# Fitting a minibinder to the helical surface of FlgN

The binder covered a largely nonpolar helical surface of the flagellar protein FlgN from Desulfosarcina, along with neighboring loops and charged residues at the rim. All structures and binding effects here were computed estimates and would need confirming by experiment.

Target sequence: MNATIDELILILNEETECYREMKAVLQDEAQAIPLSNRQGIDRARLQKEKVVARIQNLERKRESSVRQLAITLGIDASMVKVSDLAAYFPAPYDRKLRICADGLRSLIEEVRLKNGANRKLLQYYMKWVNNALNLLTDIFDEQPVYRKPGIRLENNGYRSNSGRIIRGSI

Starting binder, with 76 residues in four helices: MTIEELKEKYYEIYEEYLEANNPEGDDYYAYEIIIKTMELFEDAKEAIEEHPEEFQELLEKRGEDFEEFIEELFEQ

Co-folded model of the target and the binder:
């Protein structure tokens, strides 16, 4: 009874710590790009994979714990949320559950927003890559190909190191 | 780094970029290309400082203004 609700609170706290770690990883990821920090990107990638796996495991545990509590309380388990369960417990558990659930919900939203921001940053830098490579095309492409605006890279198959791929296509 | 080595890195990155097609949802492939391009630009700046006359001849041969190219390169 109290051990089961204490287990849910423990799961929520562990999940909150994982999402805090995810937010830190996403921040490190965003900072590594302008610093040309390859090791930072690789580390962020590996850490993100580990944190995602932990979050998925904790979310399964949370869903199972919520379902068991709902069954014990005689509530429909199919759509119950943690915040719904708080009303069935006396102080201080009702307040502890609400604080944990609200904090976790807020942090999940922060992570979603940060991930979206990182995706937009990625799109910006891919446009930068296109422009940067086009600058170097003016000195390295022996047979530059006429391009439509914004698509300068098409038909560039020249590879000097192989000696067997020469592209003069338009 | 020599101009030939720089040119080889340029074509390698270019080919990877073309193959990537920048597909939605492959963030780490895009990060790799971005980092390689940033590294290529630092290598280009260093190579120009080491071989300024060779680069000037190359750009003039292609009808490009050396000073304008240097300005753009160092702004990237």
């Amino acid at each position: 009874m109290n051990a089961t609700i204490d287990e849910l609170i423990l799961i929520l706290n562990e999940e909150t710590e994982c999402y805090r770690e995810m937010k830190a990883v996403l921040q490190d990821e965003a900072q590594a790009i302008p610093l040309s920090n390859r090791q930072g990107i690789d580390r962020a990638r590996l850490q993100k994979e580990k944190v995602v796996a932990r979050i998925q495991n904790l979310e399964r545990k949370r869903e199972s714990s919520v379902r068991q509590l709902a069954i014990t309380l005689g509530i429909d388990a199919s759509m119950v949320k943690v915040s719904d369960l708080a009303a069935y417990f006396p102080a201080p558990y009702d307040r502890k559950l609400r604080i944990c659930a609200d904090g976790l919900r807020s942090l999940i939203e922060e992570v979603r927003l940060k991930n979206g921001a990182n995706r937009k940053l990625l799109q910006y830098y891919m446009k930068w890559v296109n422009n940067a490579l086009n600058l170097l095309t003016d000195i390295f492409d022996e047979q530059p190909v006429y391009r439509k605006p914004g698509i300068r890279l098409e038909n560039n198959g020249y590879r000097s190191n192989s000696g067997r791929i020469i592209r003069g296509s338009i | 780094m020599t101009i030939e080595e720089l040119k080889e890195k340029y074509y390698e990155i270019y080919e990877e970029y073309l193959e990537a097609n920048n597909p939605e949802g492959d963030d780490y492939y895009a990060y790799e290309i971005i980092i390689k391009t940033m590294e290529l630009f630092e290598d280009a700046k260093e190579a120009i400082e080491e071989h300024p006359e060779e680069f000037q001849e190359l750009l003039e041969k292609r009808g490009e203004d050396f000073e304008e190219f240097i300005e753009e390169l160092f702004e990237q």

Each candidate was made from, and compared with, the best design so far, called the incumbent. Mutated residues always belonged to the binder.

## The nonpolar helix and the loop beyond it

Candidate 1 combined p.Tyr11Met, p.Leu40Met and p.Glu72Val. Tyr11 had grazed target Glu142, Leu40 had grazed target Leu136, and Glu72 had lacked a steady partner. The set was predicted to be neutral and was dropped. In a shifted pose, the new side chains met target Glu142, Pro144, Leu136 and Leu135, but packing lost elsewhere may have offset this.

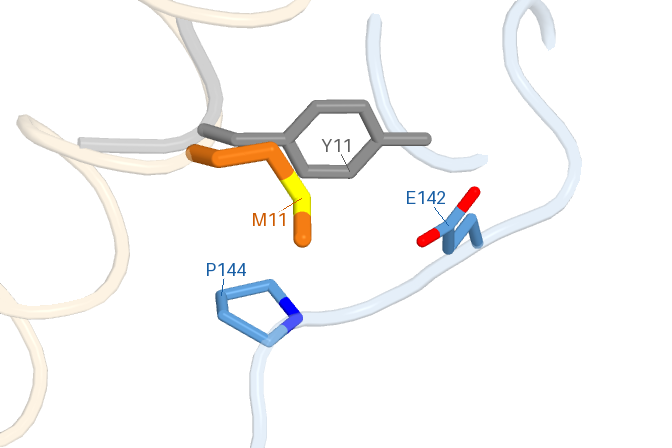
p.Tyr11Met, with the old side chain gray, the new one orange, and target Glu142 and Pro144 blue. These views use one predicted model apiece and draw its polar contacts as dashes; some don't hold up in repeat predictions, and the text doesn't count them.

Candidate 2 carried p.Leu6Phe and p.Arg62Val, at positions resting on target Phe140 and Ile139, respectively. It scored below the incumbent. Both contacts survived and Phe6 also reached target Leu136, but the pose moved and binder Ile34 lost target Val129. Extra local packing apparently did not repay the rearrangement.

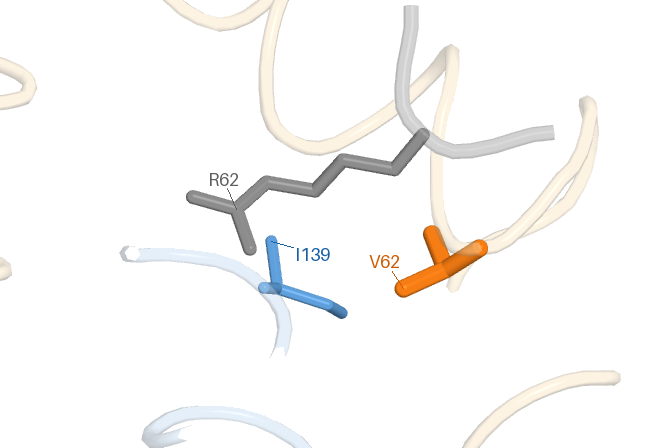
p.Arg62Val beside target Ile139.

In candidate 3, p.Leu18Phe replaced a residue lying against target Leu153, and p.Leu40Tyr one skimming target Leu136. The result was a predicted loss. Tyr40 settled onto that leucine, while Phe18 found no lasting contact and the binder shifted, perhaps to accommodate the larger rings.

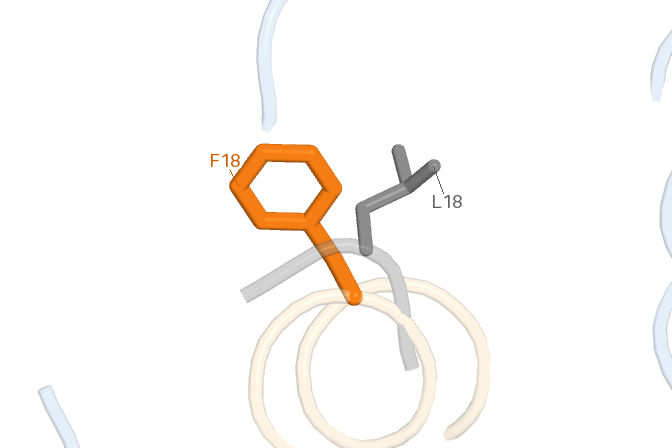
p.Leu18Phe, with no target residue near enough to draw.

Candidate 4 paired p.Tyr17Glu with p.Arg62Trp. Tyr17 had covered target Met126, Val129, Leu133 and Leu153, and Arg62 had touched target Ile139. By the model, it was far less likely to bind. No reliable pose emerged, so a charge on a nonpolar patch and an oversized ring both remained possible causes.

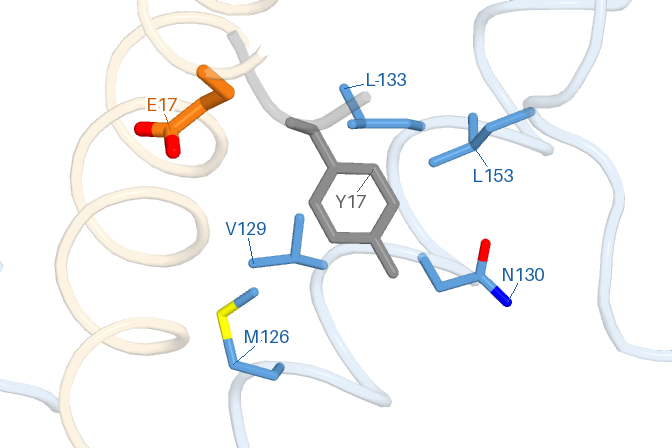
p.Tyr17Glu overlaid on the earlier pose, near target Met126, Val129, Leu133 and Leu153.

## The central patch and its margins

Candidate 5 introduced p.Ile35Phe and p.Gln76Met. Ile35 had touched target Ser36 and Arg38, while Gln76 had made no steady contact. A predicted gain made this the new incumbent. Phe35 kept both partners and added target Ile33, Asn37 and Ile41, and Met76 lay against target Trp128, Asn131 and Ala132. Either or both may have helped by burying more surface.

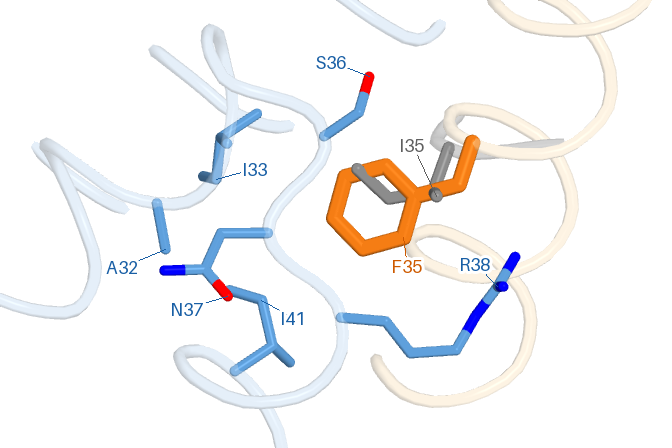
p.Ile35Phe among target Ile33, Ser36, Asn37, Arg38 and Ile41.

Candidate 6 brought together p.Phe35Gln, p.Ala44Asp and p.Arg62Ala. Phe35 had held the patch just described, Ala44 had grazed target Leu136, and Arg62 had touched target Ile139 and hydrogen-bonded to the backbone of target Asp141. The trio was predicted to be strongly deleterious, and the binder could not be placed reliably. Lost packing or a carboxylate beside leucine could have been responsible.

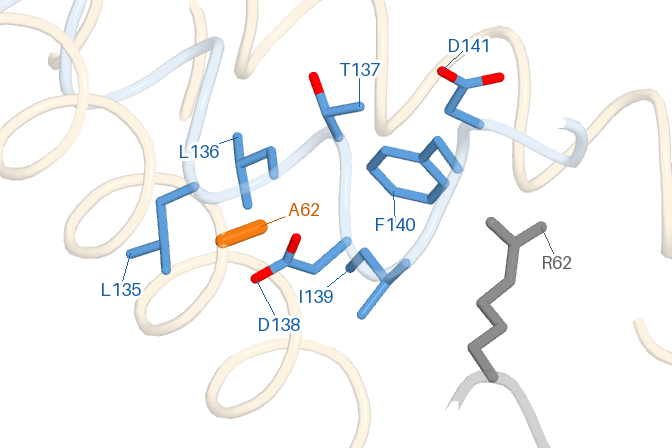
p.Arg62Ala overlaid on the earlier pose, near target Asp138, Ile139 and Asp141.

Candidate 7 made p.Ile34His, facing target Tyr125, Met126 and Val129, and p.Leu58Ile, facing target Ile139. It scored far below the incumbent. Ile58 kept its partner, but His34 traded target Met126 for Trp128, and binder Phe35 lost some packing. A polar ring probably suited this hydrophobic site poorly.

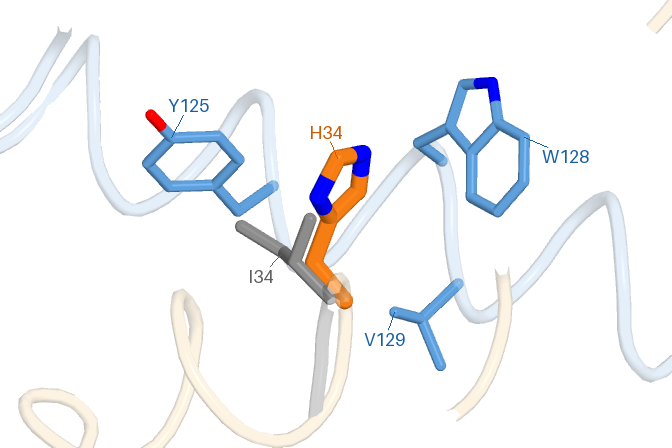
p.Ile34His against target Tyr125, Trp128 and Val129.

Candidate 8 carried p.Asp27Gln and p.Glu32Pro. Asp27 had touched target Leu122, and Glu32 had formed a salt bridge with target Arg38. Predicted binding hardly changed, and the incumbent stayed. Gln27 kept its contact while Pro32 made none, suggesting that this salt bridge was dispensable.

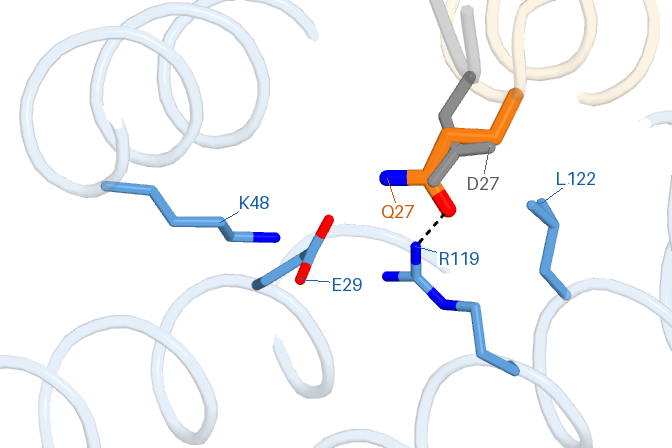
p.Asp27Gln near target Glu29, Lys48, Arg119 and Leu122.

Candidate 9 combined p.Leu6His, p.Asn21Ser and p.Ile33Ser. Leu6 had rested on target Phe140 and binder Ile33 on target Val129, while Asn21 had no regular partner. These mutations were expected to hurt severely. No dependable pose was found, plausibly because two hydrophobic contact residues had turned polar.

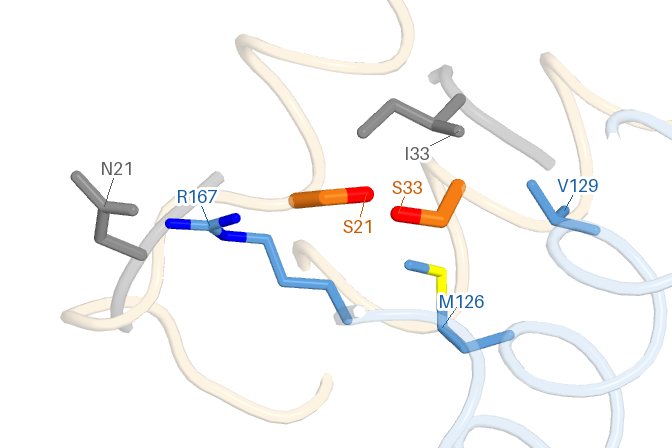
p.Asn21Ser and p.Ile33Ser overlaid on the earlier pose, with target Met126, Val129 and Arg167.

In candidate 10, p.Tyr17Asn removed a ring that spanned target Met126, Val129 and Leu133 and hydrogen-bonded to target Asn130, while p.Leu58Met altered a contact with target Ile139. It scored level with the incumbent and was not kept. Met58 made only glancing contacts. Asn17 retained the hydrogen bond and target Leu133, which may explain why the ring could be spared.

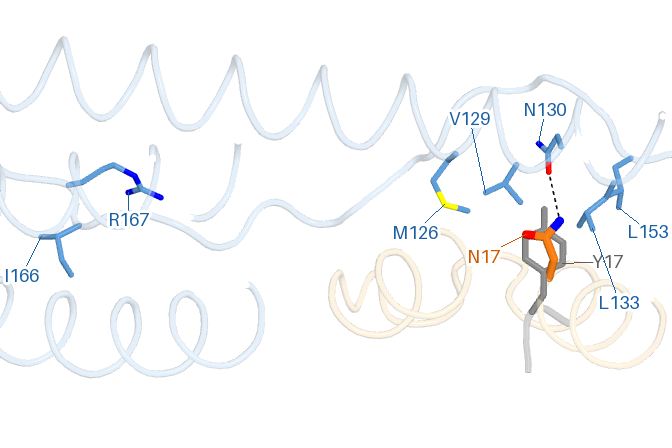
p.Tyr17Asn near target Met126, Val129, Asn130 and Leu133.

Candidate 11 joined p.Glu24His, at a loop position without steady contacts, to p.Ile34Asn, which faced target Tyr125, Met126 and Val129. A large predicted loss followed, with no trustworthy pose. As in candidate 7, polarity at binder position 34 was the likelier cause, though it was not tested alone.

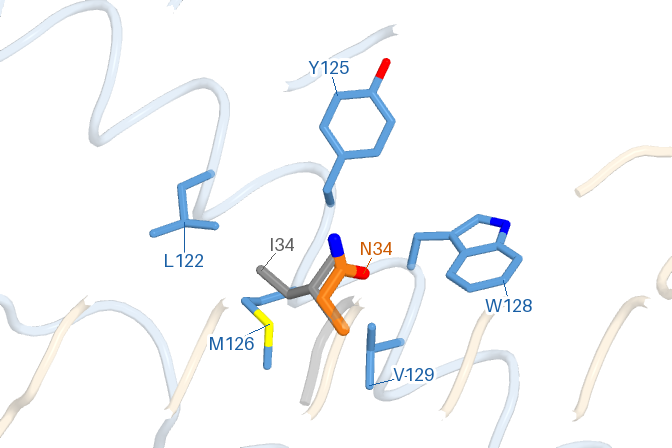
p.Ile34Asn near target Tyr125, Met126 and Val129.

Candidate 12 comprised p.Glu32Ser and p.Thr37Glu. Glu32 had paired with target Arg38, and Thr37 had sat against target Trp128 and Val129. The model made binding much less likely. The pose shifted, Ser32 lost contact, and Glu37 met target Met126 and Leu133 and formed a salt bridge with target Lys148. Since losing Glu32 had been tolerated before, the new charge in a nonpolar site was the stronger suspect.

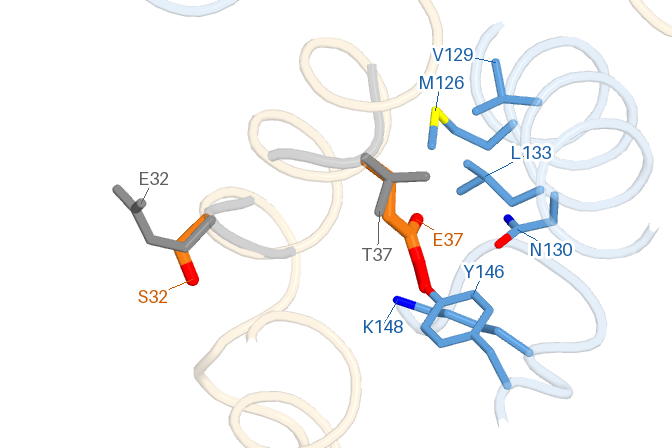
p.Thr37Glu and p.Glu32Ser, with target Met126, Val129, Leu133 and Lys148.

Candidate 13 carried p.Ile13Met, p.Ile34Trp and p.Met38Gln. Ile13 had touched target Leu133, Ile34 its usual patch, and Met38 target Tyr125 and Trp128. The combination was predicted to be highly deleterious. Met13 kept its partner and Gln38 hydrogen-bonded to target Ser36. Trp34 left target Met126 and reached target Ile33, which binder Phe35 lost, suggesting crowding between the rings.

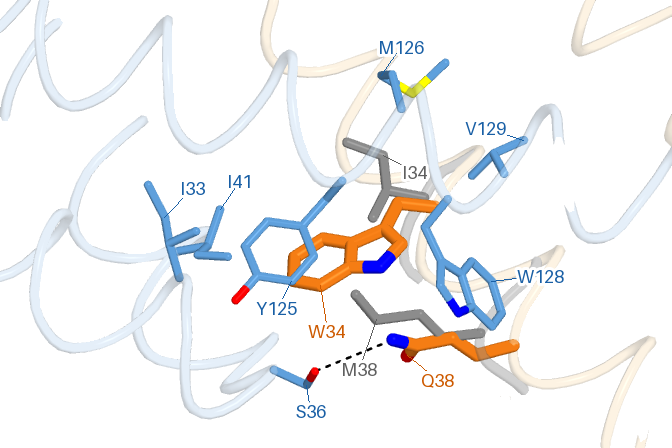
p.Ile34Trp and p.Met38Gln among target Ile33, Ser36, Tyr125 and Trp128.

## The helix end around target Ile139

Candidate 14 combined p.Lys7Arg, p.Tyr31Ile and p.Phe69Trp. Lys7 had touched target Phe140 and paired with target Glu142. Tyr31 had hydrogen-bonded to target Glu29 amid target Ile33, Ile41 and Leu122, and Phe69 had covered target Leu135, Asp138 and Ile139. The set was expected to help, and all three were carried forward.

Arg7 kept the salt bridge, and Ile31 kept the nonpolar contacts without the hydrogen bond. Arg7 and Trp69 gained hydrogen bonds to the backbone of target Phe140 and Leu135, respectively, and Trp69 also reached target Leu136. These donors may have secured the helix end, although no mutation was isolated.

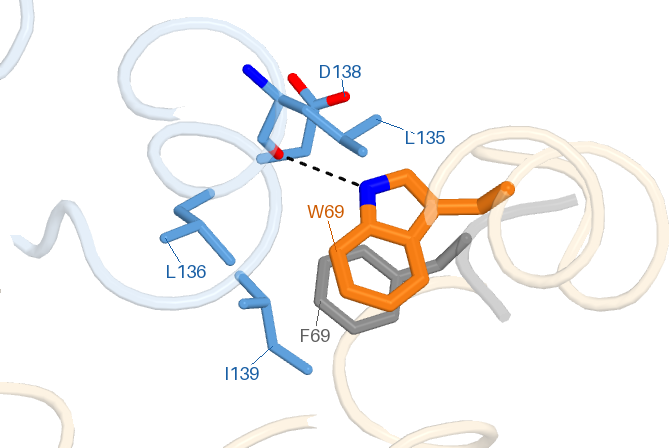
p.Phe69Trp against target Leu135, Leu136, Asp138 and Ile139.

In candidate 15, p.Phe55Trp enlarged a ring on target Ile139, and p.Glu64Val removed a negative charge beside target Asp138. The predicted effect was neutral, leaving the incumbent in place. Trp55 added target Phe140 and Val64 only brushed the aspartate. The contacts did not explain why easing the repulsion brought no gain.

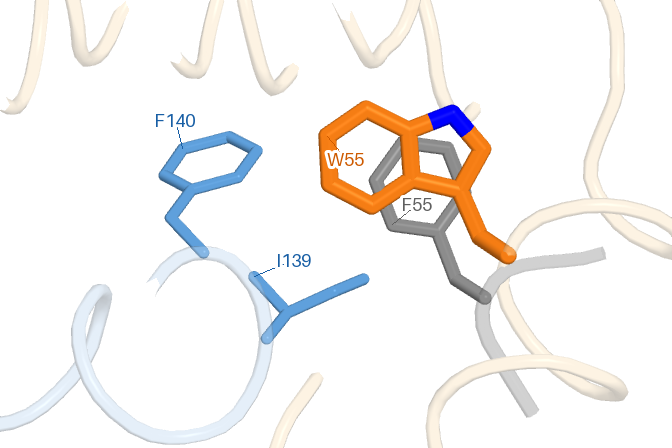
p.Phe55Trp beside target Ile139 and Phe140.

## The surface around target Ser36 and Trp128

Candidate 16 paired p.Ala20Ser with p.Glu39Ala. Ala20 had skimmed target Met126 and Tyr158, and Glu39 had formed a salt bridge with target Arg38. This candidate scored far below the incumbent. Ser20 remained marginal, Ala39 made no steady contact, and binder Tyr28 lost its hydrogen bonds to target Glu29 and Lys48. Those lost polar interactions offered a plausible reason.

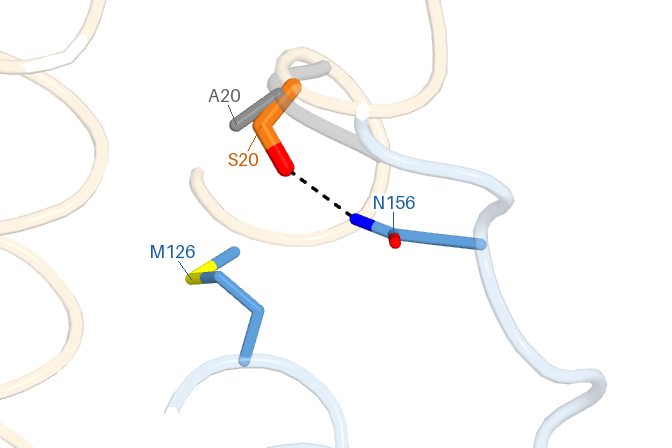
p.Ala20Ser near target Met126 and Asn156.

Candidate 17 introduced p.Met38Arg and p.Phe41Trp. Met38 had touched target Tyr125 and Trp128, and Phe41 target Trp128, Ala132, Leu135 and Leu136. The pair was predicted to be beneficial and was kept. Binder Arg38 lay against target Pro34 and Trp128 and hydrogen-bonded to target Ser36 and the backbone of target Ile33. Trp41 retained the same partners with a broader ring. Polar anchoring, fuller packing or both could have contributed.

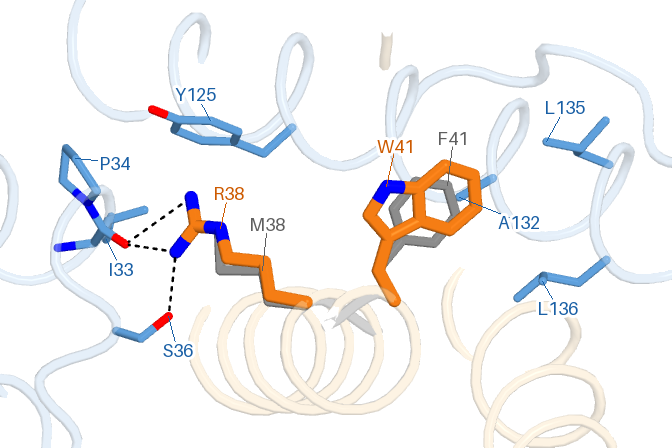
p.Met38Arg and p.Phe41Trp, with target Ile33, Pro34, Ser36, Ala132, Leu135 and Leu136.

## The whole interface

Candidate 17 was the best design and scored far above the start, with a confidently predicted interface. It carried p.Lys7Arg, p.Tyr31Ile, p.Ile35Phe, p.Met38Arg, p.Phe41Trp, p.Phe69Trp and p.Gln76Met.

Final binder: MTIEELREKYYEIYEEYLEANNPEGDDYYAIEIIFKTRELWEDAKEAIEEHPEEFQELLEKRGEDFEEWIEELFEM

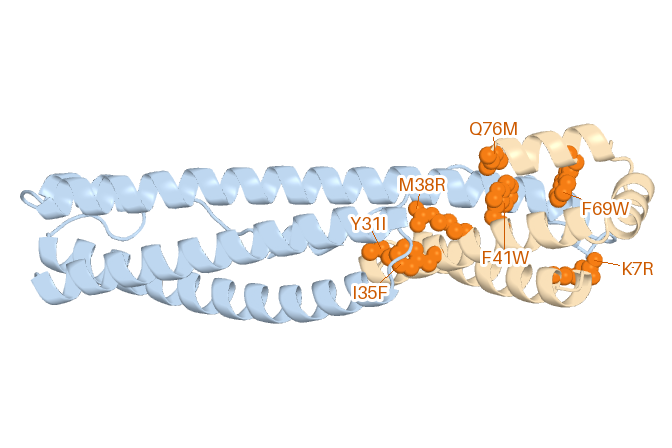
The final complex, with the target pale blue, the binder pale orange and the mutated side chains as orange spheres.

The predictions favored a hydrophobic center, with binder Ile31, Ile34 and uncharged Thr37 surrounded by large nonpolar side chains at positions 35, 41, 69 and 76. Binder Leu6, Tyr10 and Ile13 extended this packing over target Leu133 and Phe140. At the edges, the favored design had arginines at positions 7, 38 and 62 donating hydrogen bonds to the target backbone, and Glu39 opposite target Arg38.

Because mutations always came in groups, individual roles remained inferences. With that caution, the predictions argued against polar or oversized residues at binder position 34, acidic residues at 17 or 37, polar replacements at 6, 33 or 35, and the removal of Glu39 or Arg62.